Researcher: How does a binder cover a helical surface where hydrophobic side chains lie among lysines, arginine and glutamates, without stranding those charges? The target is a DUF1330 domain-containing protein from Candidatus Pelagibacter sp.

Target: MTKGYMVADLHVRDKEGLEKFRKMAKPILEEYGGKALVRTPNAEAREGKKTGVVVVIEFESMDQARKCYELEAYQVAKAVRDKACDTDLFLAEGV

Starting 92-residue minibinder: GEKKKFRKIDDNVIIVGEGDEFDVEEYRVFIFEENKSAVIRPKYINGKLHLILKLIDENDNTTIPLDKEIKEEDIEKNIKEAIEIAKKLIKQ

Modeller: It needs nonpolar packing alongside suitable polar partners. All structures and binding outcomes here are computed, not measured.

Researcher: True or false: the binder mutation N35G boosts predicted affinity.

Modeller: True, predicted affinity rises, and this design becomes the baseline. The loop asparagine rests against target K23, whereas glycine only grazes it. Removing the side chain may relieve crowding or let the loop turn more easily.

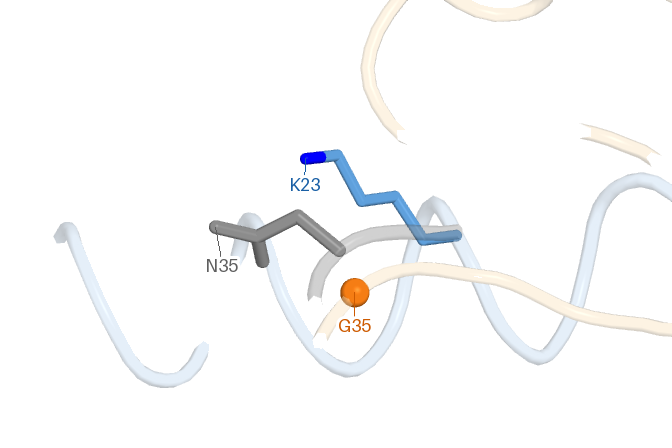
N35G beside target K23, with the old side chain gray, the new residue orange and the target blue. The close-ups each come from a single predicted structure, whose polar contacts are dashed; some don't hold up in repeat predictions, and the text doesn't count them.

Researcher: Does I75F+E81K enhance affinity, reduce it or leave it alone?

Modeller: It sharply reduces predicted affinity. Neither helix position contacts the target steadily, before or after. Binder F30 and F32 gain packing, but R28 leaves target Y32 and R41 loses its salt bridge to target E31, suggesting an indirect effect.

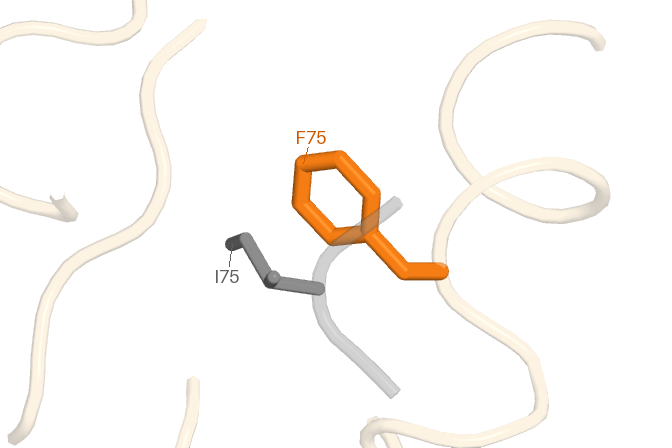
I75F, with no target residue near enough to draw.

Researcher: Does F30M+V39R make the association less stable?

Modeller: Yes, far less stable in the prediction. In the baseline sheet, F30 lies against target I28, E31, Y32 and A73, and V39 against E31. The mutant cannot be placed reliably, and neither mutation can be blamed separately.

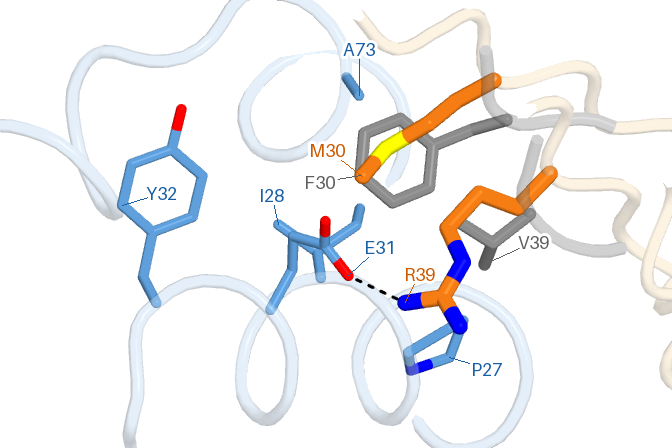
F30M+V39R with target P27, I28, E31, Y32 and A73.

Researcher: True or false: F6Y+S37Y outperforms the baseline.

Modeller: False, it is predicted to underperform badly. Of these strand residues, F6 meets target E72, while S37 brushes target K23 and P27. Tyrosine may be too bulky at 37, but there is no dependable binding arrangement to confirm that.

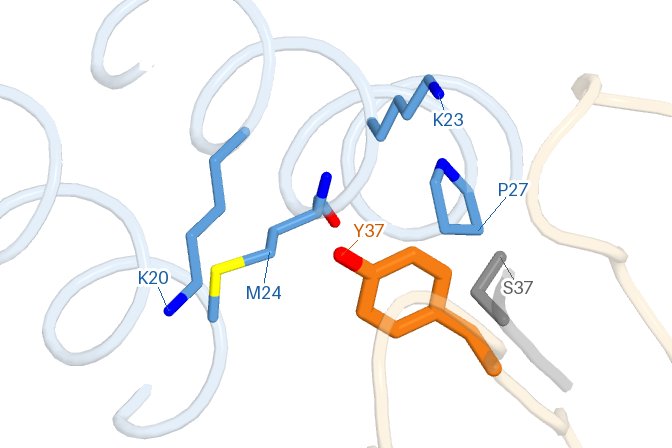
S37Y with target K20, K23, M24 and P27.

Researcher: Is the target bound less tightly after R28I+I75F?

Modeller: Yes, less tightly as modelled. Isoleucine at strand position 28 still touches target Y32 but gives up arginine's packing and salt bridge with target E31. That loss plausibly matters, although I75F, away from the interface, may contribute.

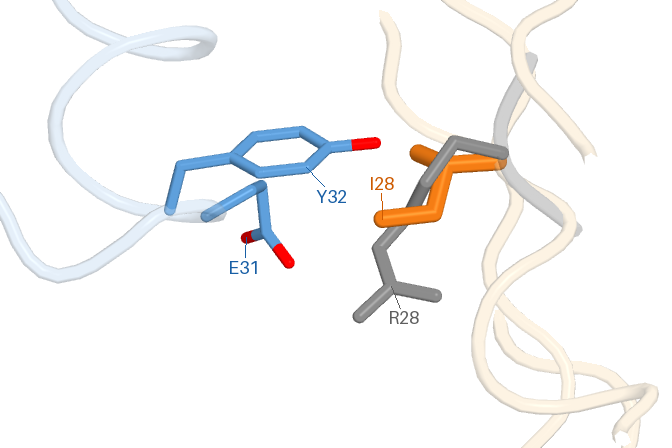
R28I with target E31 and Y32.

Researcher: True or false: I14Q raises affinity.

Modeller: False, computed affinity drops steeply. On the second strand, isoleucine contacts target A73 and V76, while glutamine keeps only A73. Losing nonpolar contact may be costly with the rest of the binder unchanged.

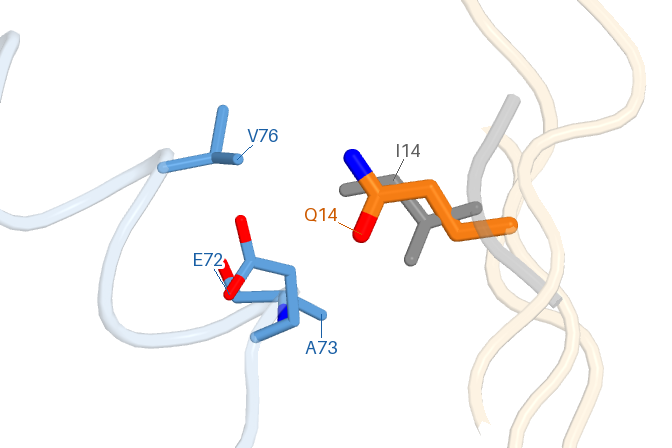
I14Q with target E72, A73 and V76.

Researcher: How would you categorise F32L?

Modeller: Strongly affinity-reducing, by prediction. Both side chains reach target M24 and I28 from the third strand, though binder R28 loses target Y32. The contacts explain little; perhaps the broad ring fills this hydrophobic patch better.

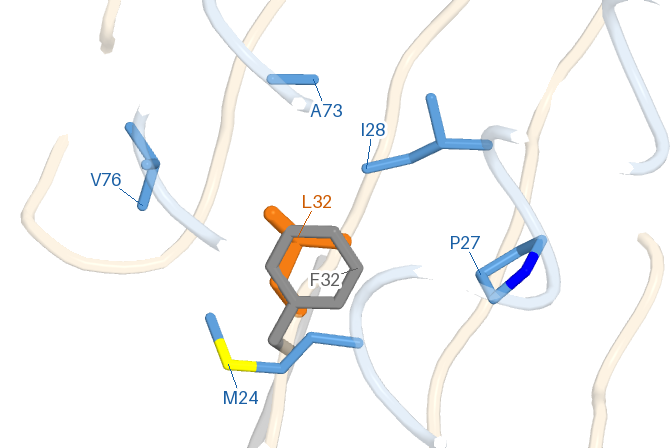
F32L with target M24, P27, I28, A73 and V76.

Researcher: Does G35D destabilise the association?

Modeller: Yes, the modelled association is much less stable. Aspartate puts a side chain back against target K23, and binder I56 loses target P27. Despite the opposite charges, this loop seems to prefer glycine's small size or flexibility.

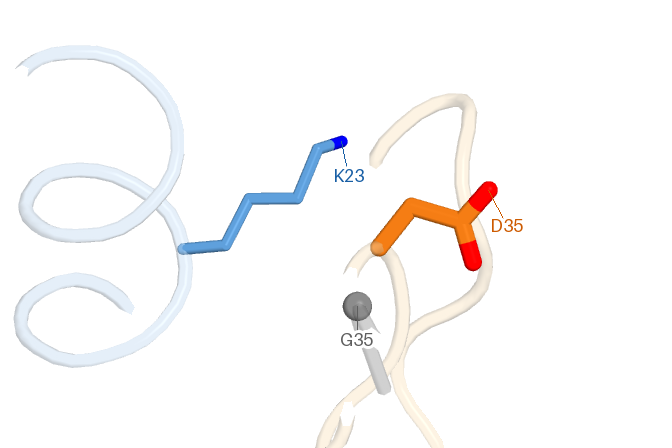
G35D with target K23.

Researcher: True or false: V39Y beats the baseline.

Modeller: False, they roughly tie in predicted binding. Valine touches only target E31; tyrosine hydrogen-bonds to it and also reaches P27 and I28. The binder shifts, gaining contacts at target E72, A73 and V76 but losing other packing at E31 and Y32. These may cancel, and V39 stays.

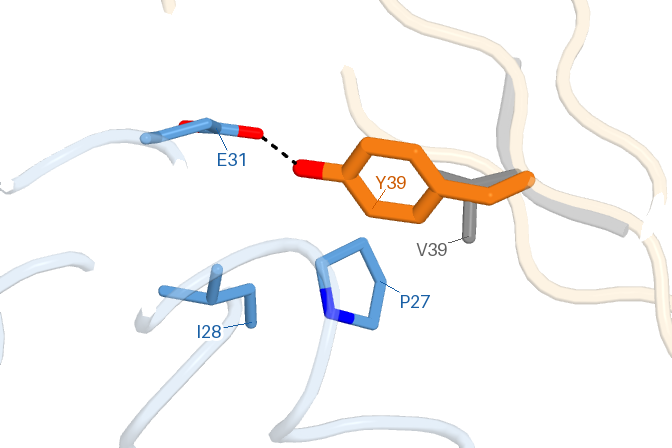
V39Y with target P27, I28 and E31, the old binder overlaid on the new pose.

Researcher: Is the target held less tightly after K4D+F6R?

Modeller: No, about equally tightly in the prediction, and neither mutation is kept. On the first strand, position 4 has no lasting contact either way, and arginine lies against target E72 as phenylalanine does. A ring appears dispensable there.

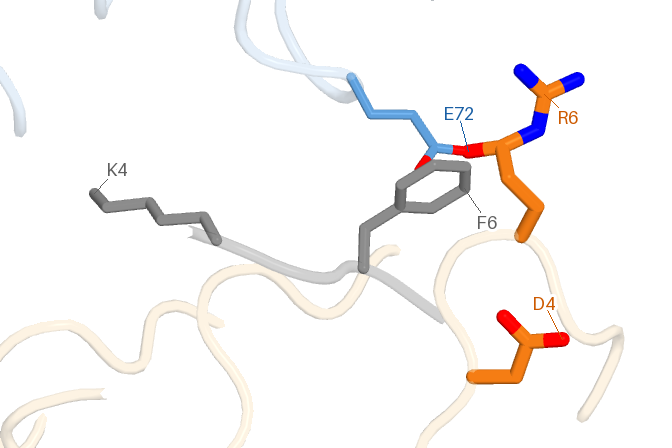
K4D+F6R with target E72, the old binder overlaid on the new pose.

Researcher: True or false: F30H increases affinity.

Modeller: False, expected affinity falls greatly, and no reliable complex emerges. Phenylalanine's neighbours include target I28, Y32 and A73, and a smaller, more polar ring probably suits that surface poorly.

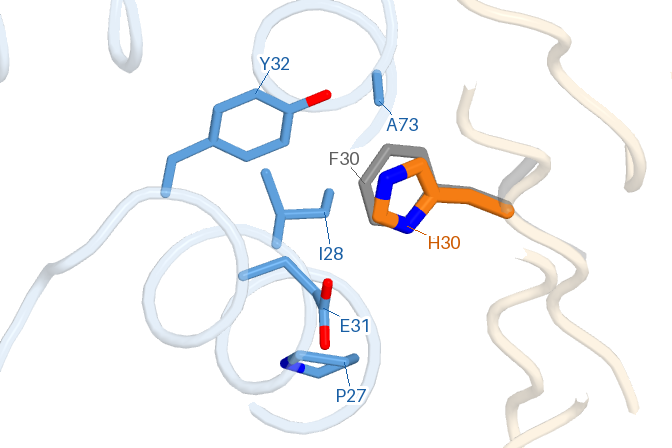
F30H with target P27, I28, E31, Y32 and A73.

Researcher: Is D60M affinity-enhancing, reducing or neutral?

Modeller: Strongly reducing, as computed. On the sixth strand, aspartate forms a salt bridge with target R22 and touches K26. Methionine contacts target R22, K23 and K26, and binder S37 and I56 gain contacts, but the bridge disappears. Charge pairing seems worth more here than extra packing.

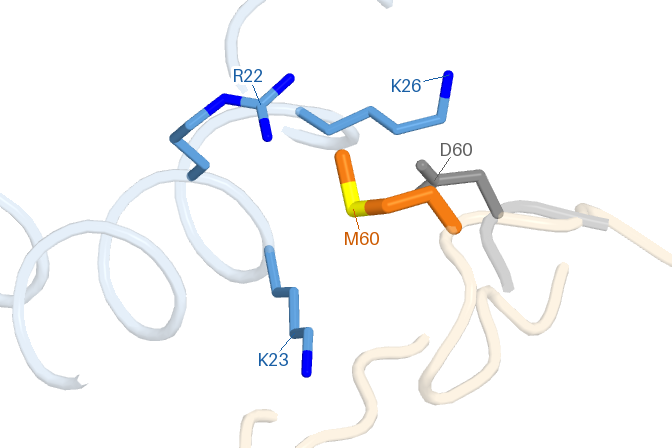
D60M with target R22, K23 and K26.

Researcher: Does I14Q+E33Y make the complex less stable?

Modeller: No, it is predicted to be far more stable, and becomes the baseline, retaining N35G. Q14 only skims target M24 and V76, and strand position 33 has no steady contact before or after. Binder K5, R7 and E18 gain target E72, V76 and L71 respectively, while binder R28 and F32 lose some packing.

Since I14Q without E33Y fares so poorly, the tyrosine makes the difference in this background, perhaps by changing how the sheet sits. Its effect alone is unknown.

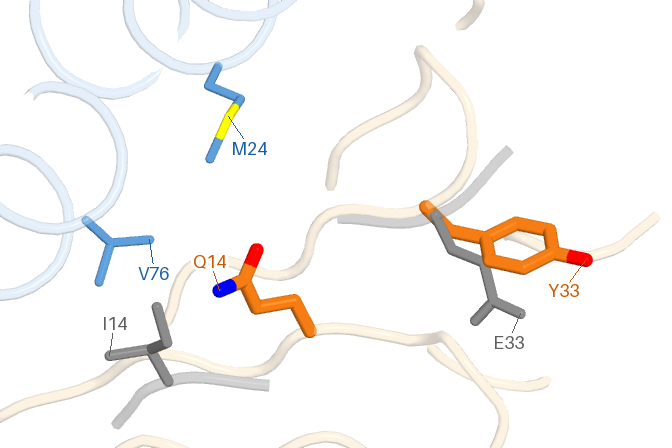
I14Q+E33Y with target M24 and V76, the old binder overlaid on the new pose.

Researcher: True or false: G17A+R41Q outperforms this baseline.

Modeller: False, predicted binding is weaker. Strand position 17 loses its faint touch on target E72, and strand position 41 trades a salt bridge with target E31 for a hydrogen bond. Binder F32 regains target I28, but E58 loses its backbone hydrogen bond to target K23. Weaker polar pairing may be responsible, though the mutations are not separated.

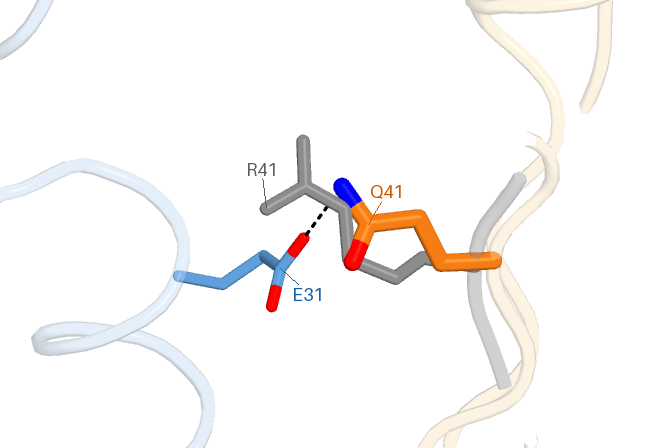
R41Q with target E31.

Researcher: Does S37Y+D60R loosen the hold on the target?

Modeller: Yes, the modelled hold is much looser. Y37 settles against target P27, but R60 forfeits the bridge to target R22 and brings positive charge near target K26. Binder E58's hydrogen bond also goes, while binder E26 gains a bridge to target K67. Losing the acid fits the D60M result, although Y37 may share the blame.

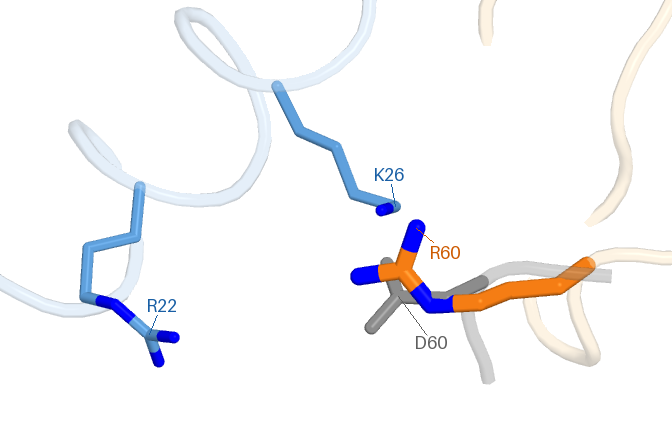
D60R with target R22 and K26.

Researcher: True or false: G35E+E58D improves affinity.

Modeller: False, predicted affinity plunges. E35 packs and forms a salt bridge with target K23 but approaches the like-charged target E19. Loop residue 58 keeps its backbone hydrogen bond to K23. Repulsion or lost glycine flexibility could explain this, without clearing E58D.

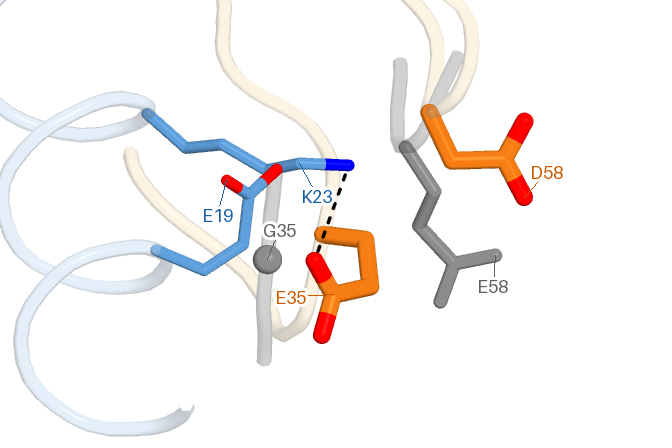
G35E+E58D with target E19 and K23.

Researcher: Which design comes out best overall?

Modeller: N35G+I14Q+E33Y, with a confidently modelled interface and far better predicted binding than the start: GEKKKFRKIDDNVQIVGEGDEFDVEEYRVFIFYEGKSAVIRPKYINGKLHLILKLIDENDNTTIPLDKEIKEEDIEKNIKEAIEIAKKLIKQ

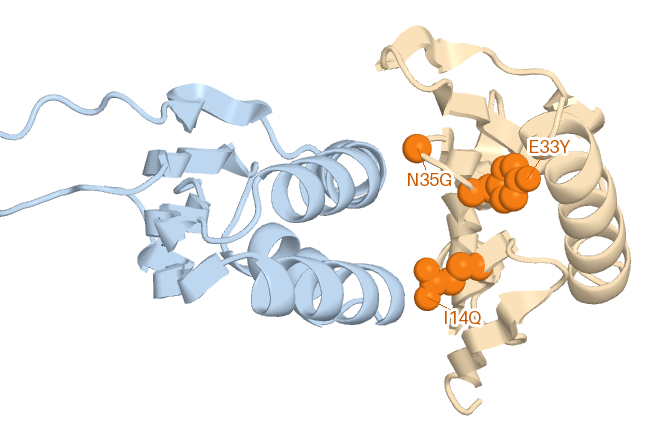
The final complex, with the target pale blue, the binder pale orange and side chains that differ from the start as orange spheres.

Researcher: What does this target want from a binder?

Modeller: The predictions favor an aromatic centre, with binder F30 against target P27, I28, L71 and A73, and F32 against target M24. Around it they favor complementary charges: binder R28, R41 and K54 at target E31, K5 and R7 at target E72, and D60 at target R22. Binder V16 covers target A73 and V76, while glycine at 35 and E58's backbone hydrogen bond suit target K23.

They disfavor smaller or more polar replacements for the central phenylalanines, acids at 35, and giving up the salt bridges. Glutamine at 14 is favored only alongside tyrosine at 33.